Designing a minibinder around a serine on an anti-anti-sigma factor

At the heart of this site is a serine, a small polar residue sitting among greasy neighbours. In this protein family, a conserved serine of this kind typically serves as a phosphorylation switch. The target is the anti-anti-sigma factor from a Gallionellaceae bacterium, possibly one domain of it, and the binder is a 79-residue minibinder. The structures are computed models, and every change in binding described here is a structure prediction model's own judgement of the interface, not a laboratory measurement.

Target sequence: MSAAFARMHRQNEMPFNLQETHMSIHTQLQDDKARITVSERFDSSLYQHFKRAYAPLLDKHAVRHIEVDVSQVDYLDSAALGMLVLLNESAKNANKSMSLISIPGPVANVLKIANVDKLFSINLPSGVKLNLRDQ

Starting binder sequence: DEDEEELAYEYLKQIIKLFIKLLLEFLKKNDDDDDDEDDFFPKFEKKYPEVTRMFDVALRDVQRNFAFDDFRFFFRDAD

A model of the two together, with the target as the first chain:
Amino acid sequence: MSAAFARMHRQNEMPFNLQETHMSIHTQLQDDKARITVSERFDSSLYQHFKRAYAPLLDKHAVRHIEVDVSQVDYLDSAALGMLVLLNESAKNANKSMSLISIPGPVANVLKIANVDKLFSINLPSGVKLNLRDQ
Amino acid sequence: DEDEEELAYEYLKQIIKLFIKLLLEFLKKNDDDDDDEDDFFPKFEKKYPEVTRMFDVALRDVQRNFAFDDFRFFFRDAD
Repeated sequence: MSAAFARMHRQNEMPFNLQETHMSIHTQLQDDKARITVSERFDSSLYQHFKRAYAPLLDKHAVRHIEVDVSQVDYLDSAALGMLVLLNESAKNANKSMSLISIPGPVANVLKIANVDKLFSINLPSGVKLNLRDQ
Repeated sequence: DEDEEELAYEYLKQIIKLFIKLLLEFLKKNDDDDDDEDDFFPKFEKKYPEVTRMFDVALRDVQRNFAFDDFRFFFRDAD
């Protein structure tokens, strides 16, 4: 019963940009870049949906760069970090680059800490500037 | 106290860094087994449940306790 339901929903997805769209995950392809946007909570409940979003991208020769946009995520846990690490290594093995798109906040702090040894490439949105706040 | 917060922050950073290292080592060890089912992290979590819980506590603490201090460094453009 549930498998038939899932199949029916798949037949109607991807009307305009050939990507899978779920409530918390949206995937877009533009030229040689694929962007996976995650919203709200990035945790173990998204594990299968996130893998379904990125796995086909690893097989697409036209895709050279995979961007994961977590700017709309307000929380991530150990499962989310595990998924990002797995994607990063999988992209490297497929000769593709991976980067994260973030904004300042709790999630960016975790990513900054996890990135101490430059594990990820992290990009800020265009036009964001940093000023030091002094005492 | 700012000095105590910085020491706690450095401690939490070491925990998160260790977690990332363990994930990478686990990923490499399971590479040749290649039951390449889609459940790498669930397998890690099942094998190391207390480690995973410890790191979830650390991640939550960083996100709750230190987010605004780094935000002030990171986004102090011209408001």

The serine is target S78. Beside it lies a largely nonpolar surface formed by target residues L81, G82, V85, L86, V110, I113 and A114, with Y47 at one edge and the more polar D77, N109 and K112 around it. In the starting model, binder helix 1 lays I16, F19, L23 and L24 along the nonpolar surface. Binder F41 and P42, at the start of helix 2, rest against target Y47. On helix 3, binder D56 hydrogen-bonds to S78, L59 packs beside it, and Q63 reaches target Y75, L76, P106 and V110. Each candidate below changes one or two binder residues in the working design, meaning the best design so far.

Candidate 1 carries the substitution L23Y, in the middle of helix 1. It is predicted to bind better than the starting design, so Y23 is carried forward. L23 packs on target G82 and V85, and Y23 keeps both. The likely benefit is that a larger aromatic side chain covers more of this nonpolar patch. The pose also shifts: binder F68, F74 and F75 gain contacts with target P106, I113 and K112, while L27, L59 and Q63 each lose one.

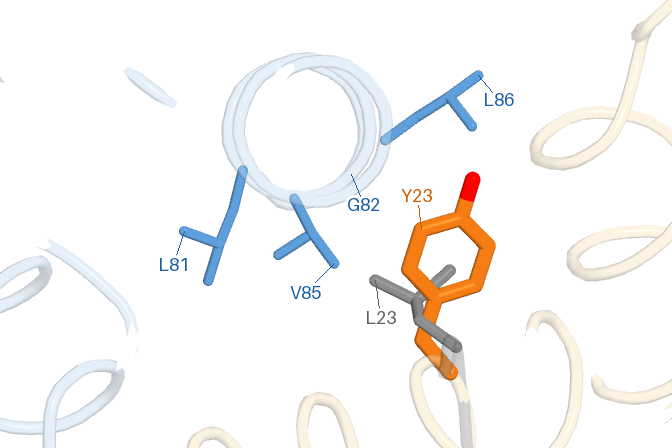
Binder L23Y beside target L81, G82, V85 and L86, with the old side chain in gray, the new one in orange and the target in blue. Each close-up shows one of several predicted models, with close polar atoms joined by dashes; the text goes by what most predictions agree on, which may be fewer bonds.

Candidate 2 combines F41L, at the start of helix 2, with F75T, in the C-terminal loop. It underperforms the working design in silico, and neither substitution is kept. L41 still touches target Y47 and A79 and reaches G82, but it loses F41's contact with S78. T75 swaps packing on target N109, K112 and L132 for a hydrogen bond to N131. Both changes remove an aromatic ring, which may cost buried surface, but the pair cannot be separated.

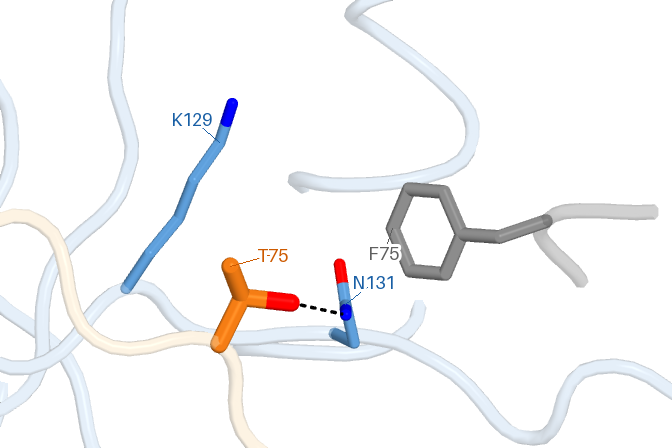
Binder F75T, with the old binder laid onto the new pose, near target K129 and N131.

Candidate 3 joins Y23R on helix 1 to F75Y in the C-terminal loop. Predicted binding is reduced sharply, and the working design stands. Before the change, Y23 packs on target G82 and V85, and F75 on N109, K112 and L132. Afterwards the model offers no pose reliable enough to read contacts from. A positive charge facing a nonpolar patch is a plausible cause, though F75Y changed at the same time.

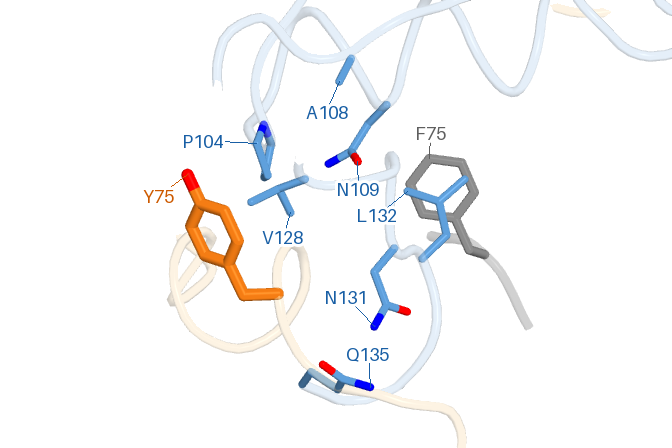
Binder F75Y, laid onto the earlier design's pose, near target P104, A108, N109, V128, N131, L132 and Q135.

Candidate 4 pairs F41L with its neighbour's change, P42R. It is predicted to bind worse than the working design and is set aside. L41 keeps target Y47 and A79 but again loses S78. P42 had packed on Y47, whereas R42 finds no lasting partner on the target. Swapping a compact nonpolar residue for a long charged one may weaken this edge, but F41L could be contributing too. Binder F68 and F74 also lose their contacts with target P106 and I113.

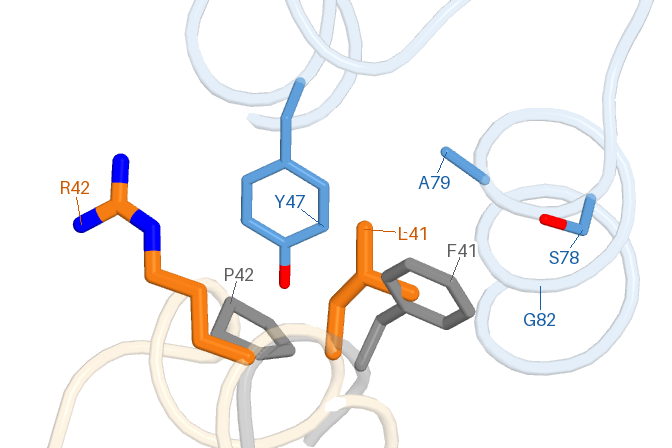
Binder F41L and P42R near target Y47, S78, A79 and G82.

Candidate 5 brings together K17M on helix 1 and F74T in the C-terminal loop. Predicted binding is essentially unchanged, so the working design stays as it was. K17 has no steady partner, while M17 packs on target V116. In the other direction, F74 gives up target N109 and I113, and T74 makes only a marginal contact with K112. A nonpolar gain at one position may offset a loss at the other.

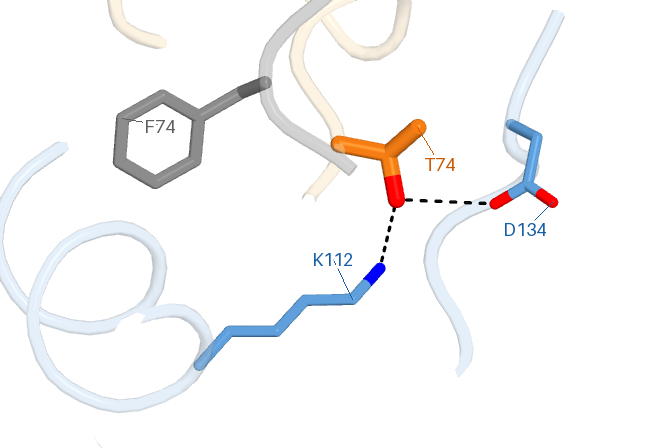
Binder F74T, with the old binder laid onto the new pose, near target K112 and D134.

Candidate 6 makes the single substitution F73D in the C-terminal loop. In silico it performs about as well as the working design, which is retained. F73 has no steady contact with the target, and D73 comes only marginally near R133. Their charges are opposite, but so slight a contact probably contributes little. Neighbouring binder F74 loses its packing on target I113.

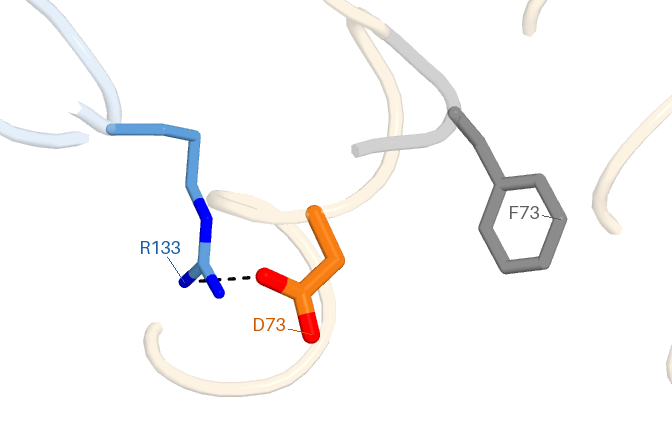
Binder F73D, with the old binder laid onto the new pose, near target R133.

Candidate 7 combines I16A on helix 1 with R76P near the C-terminus. It outperforms the working design in silico, and both substitutions are carried forward. I16 packs on target I113 and A114, and A16 keeps only A114. In the shifted pose, binder Y9 gains a hydrogen bond to target N109, L12 packs on V110, and L59 packs on D77. The smaller side chain may let helix 1 settle differently. K13 and I20 lose contacts, and P76 just grazes L130, so R76P's share remains unknown.

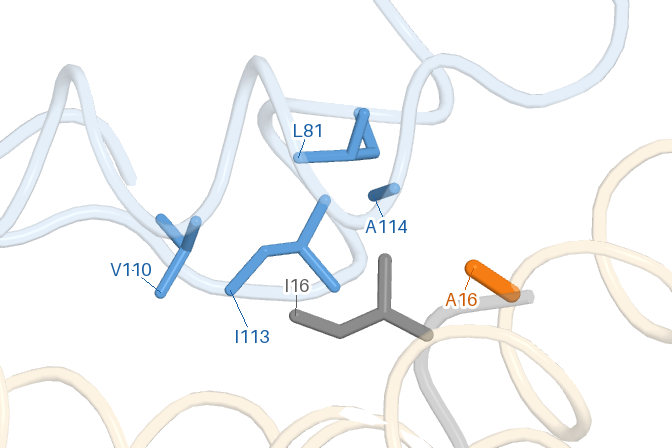
Binder I16A near target L81, V110, I113 and A114.

Candidate 8 carries F19E on helix 1 and F40L at the start of helix 2. It is predicted to bind far worse, and neither change is adopted. F19 packs on target L81 and G82, while E19 makes only a glancing contact with S78. L40 keeps F40's packing on L86 and adds a hydrogen bond from its backbone to Y47. A negative charge in place of an aromatic ring on a nonpolar patch is the likelier problem, though the pair was not split. Y9's hydrogen bond to target N109 also disappears.

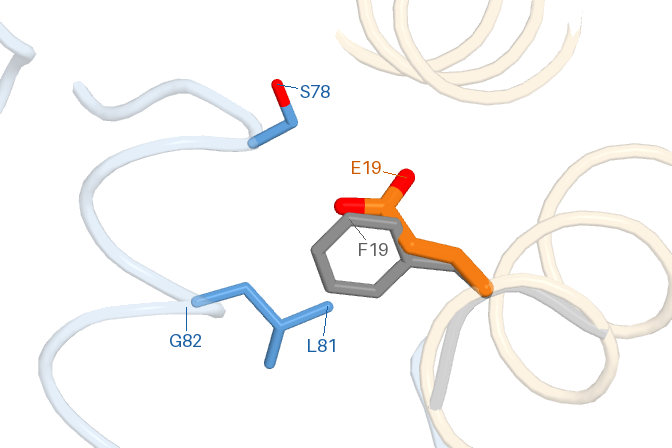
Binder F19E near target S78, L81 and G82.

Candidate 9 has one substitution, F41W. Predicted binding is unchanged to any meaningful degree, and F41 stays. Both side chains pack on target Y47, S78 and A79, and W41 also touches G82. Tryptophan is likewise large and aromatic, which probably explains why it is tolerated; the extra contact brings no clear predicted gain.

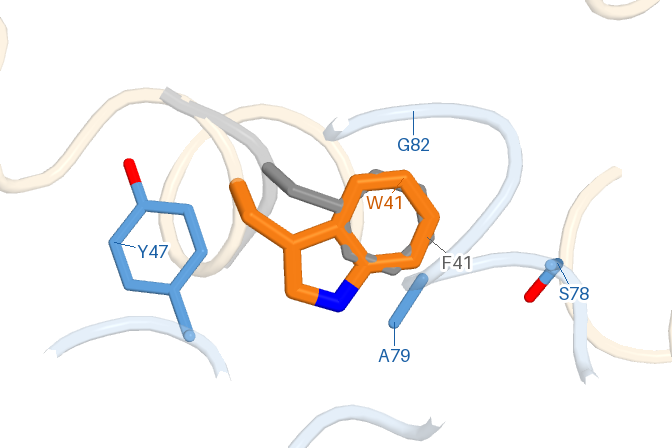
Binder F41W near target Y47, S78, A79 and G82.

Candidate 10 combines A16N on helix 1 with F68Y in the loop after helix 3. The pair underperforms the working design in silico and is not kept. N16 still packs on target A114 and adds a hydrogen bond to that residue's backbone, yet binder Y9 loses its hydrogen bond to N109 and L12 its packing on V110. A larger, polar side chain may suit this tight nonpolar spot poorly. Residue 68 has no steady contact before or after.

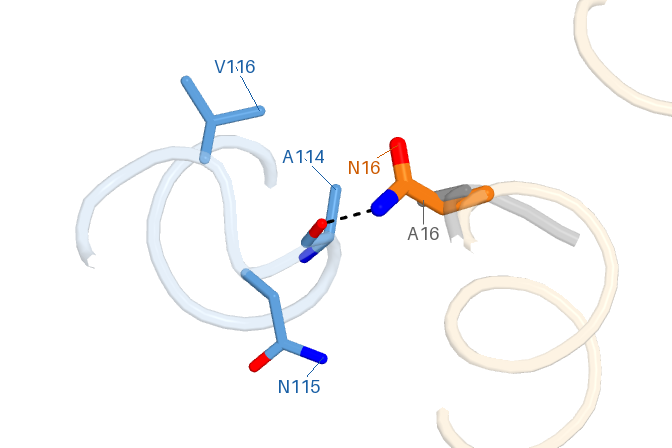
Binder A16N near target A114, N115 and V116.

Candidate 11 makes the substitution A67R in the loop after helix 3. Its predicted binding is about level with the working design, which continues unaltered. A67 packs on target P106, while R67 has no steady partner. Binder F66, however, now packs on G105, P106 and N109, which may compensate for that loss and for F71's lost contact with P104.

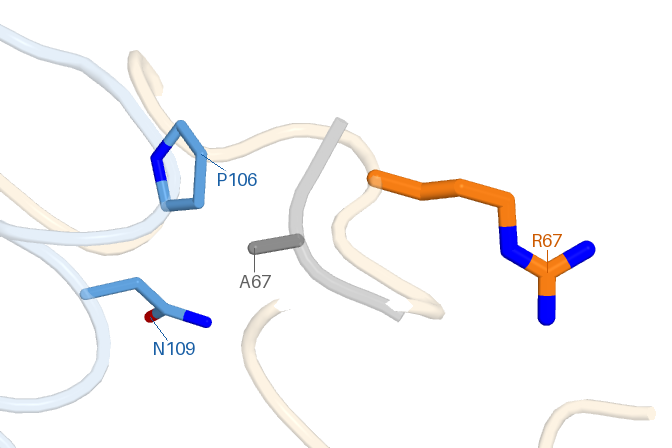
Binder A67R near target P106 and N109.

Candidate 12 changes R72 to lysine, R72K, in the same loop. No clear difference in binding is predicted, and R72 remains. Neither side chain holds a steady contact with the target, and both are positively charged, so a small effect is unsurprising. Binder F71 does lose its packing on target P104.

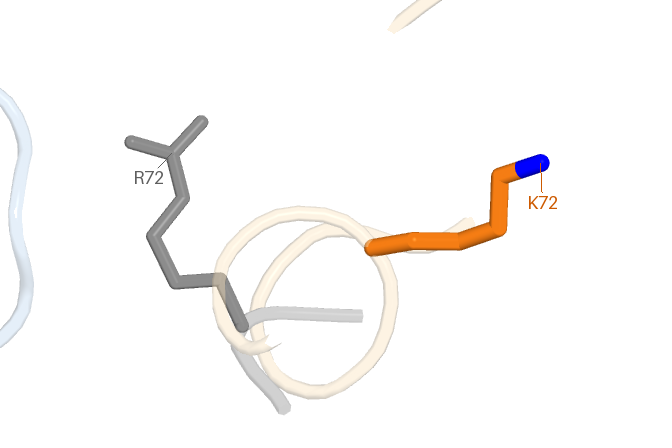
Binder R72K, with the old binder laid onto the new pose; no target residue is close enough to be drawn.

Candidate 13 pairs D33E, in the loop between helices 1 and 2, with F41W. It is predicted to bind about as well as the working design, so neither substitution is adopted. Residue 33 has no steady target contact in either form and keeps its negative charge. W41 again packs on target Y47, S78 and A79 and adds G82, consistent with an aromatic side chain being what matters there.

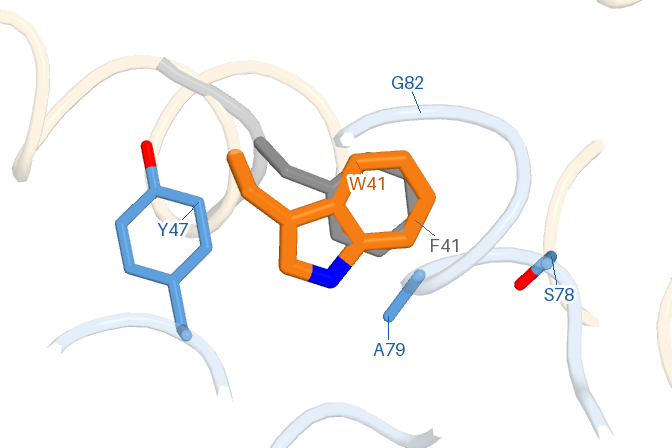
Binder F41W, from the pair with D33E, near target Y47, S78, A79 and G82.

Candidate 14 places a proline in helix 3 through L59P. Predicted binding falls steeply, and L59 is retained. L59 packs on target D77, S78 and V110; with P59, the model no longer settles on a trustworthy pose. Proline commonly disrupts helices, so damage to the helix itself may matter as much as the lost leucine contacts.

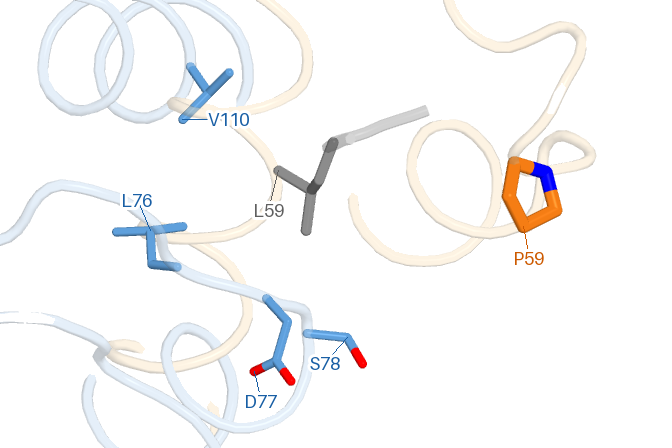
Binder L59P, laid onto the earlier design's pose, near target L76, D77, S78 and V110.

Candidate 15 joins A16M on helix 1 to Q63V on helix 3. It is predicted to be much the weaker binder, and the working design is unchanged. M16 packs on target V110 and A114. Q63 had packed on Y75, P106 and V110 and hydrogen-bonded to the backbone of L76; V63 has no steady contact. Valine's side chain cannot hydrogen-bond, which may explain part of the loss, but bulk at position 16 could also contribute. Y9's hydrogen bond to target N109 is lost as well.

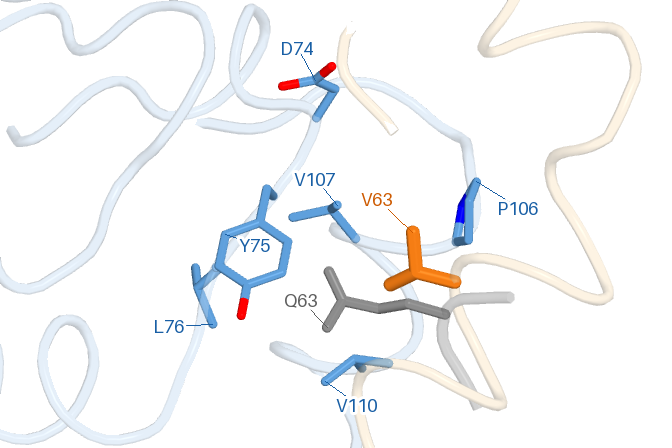
Binder Q63V near target D74, Y75, L76, P106, V107 and V110.

Candidate 16 combines L12F on helix 1 with R64A on helix 3. Predicted binding is reduced, and both substitutions are dropped. F12 keeps target V110 and I113 and adds A114, while residue 64 has no steady contact in either form. Elsewhere, binder Y9 loses its hydrogen bond to N109, F19 its packing on L81, and R60 its packing on Y75. The larger ring may disturb its neighbours, but the contacts do not settle the cause.

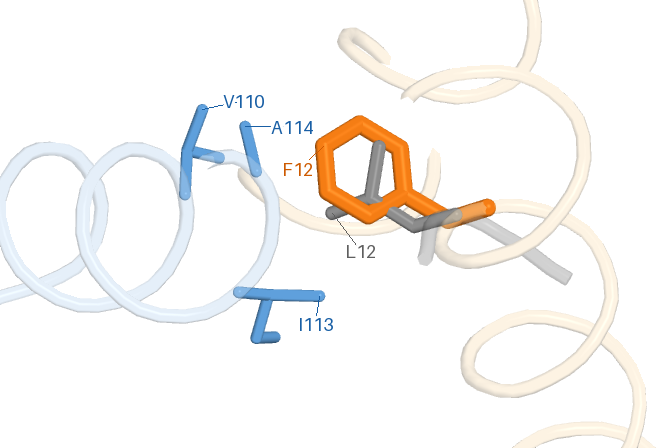
Binder L12F near target V110, I113 and A114.

The best design overall is therefore candidate 7, which differs from the start by L23Y, I16A and R76P and is predicted to bind far better than it.

Final binder sequence: DEDEEELAYEYLKQIAKLFIKLYLEFLKKNDDDDDDEDDFFPKFEKKYPEVTRMFDVALRDVQRNFAFDDFRFFFPDAD

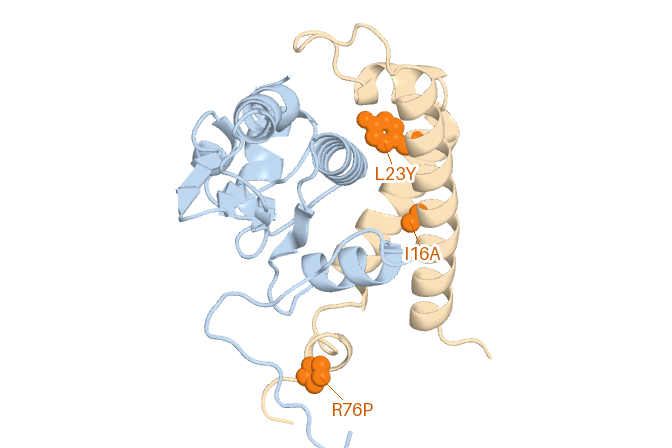
The whole final complex, with the target in pale blue, the binder in pale orange and the side chains that differ from the start as orange spheres.

What does this target want from a binder? The predictions favor a nonpolar helix 1 against target L81, G82, V85, V110, I113 and A114. Position 23 suits a large aromatic: tyrosine is favored over leucine, and the pair containing arginine fares far worse. Position 16 seems to want something small and nonpolar, since the pairs that enlarge alanine to asparagine or methionine both lose ground. Position 19 calls for a nonpolar aromatic, and glutamate there is best avoided, though it was only tried alongside F40L.

Around S78, position 41 favors an aromatic side chain. Tryptophan is tolerated, while leucine appears only in pairs that fare worse. L59 should stay in an intact helix, without proline. Q63 offers both packing and a hydrogen bond, though its replacement was never tried alone. D56 hydrogen-bonds to S78 in the final model, despite lying near the like-charged D77, but no candidate varied it.

Binder Y9's hydrogen bond to target N109 appears with candidate 7 and is absent from several weaker candidates, so it is worth preserving, though its own contribution is unproven. Positions 33, 67, 72 and 73 tolerate the changes tried, which makes them less promising places to seek gains. Overall, the predictions favor shape-matched nonpolar contacts along helix 1, an aromatic beside Y47 and S78, and no charges facing the nonpolar patch.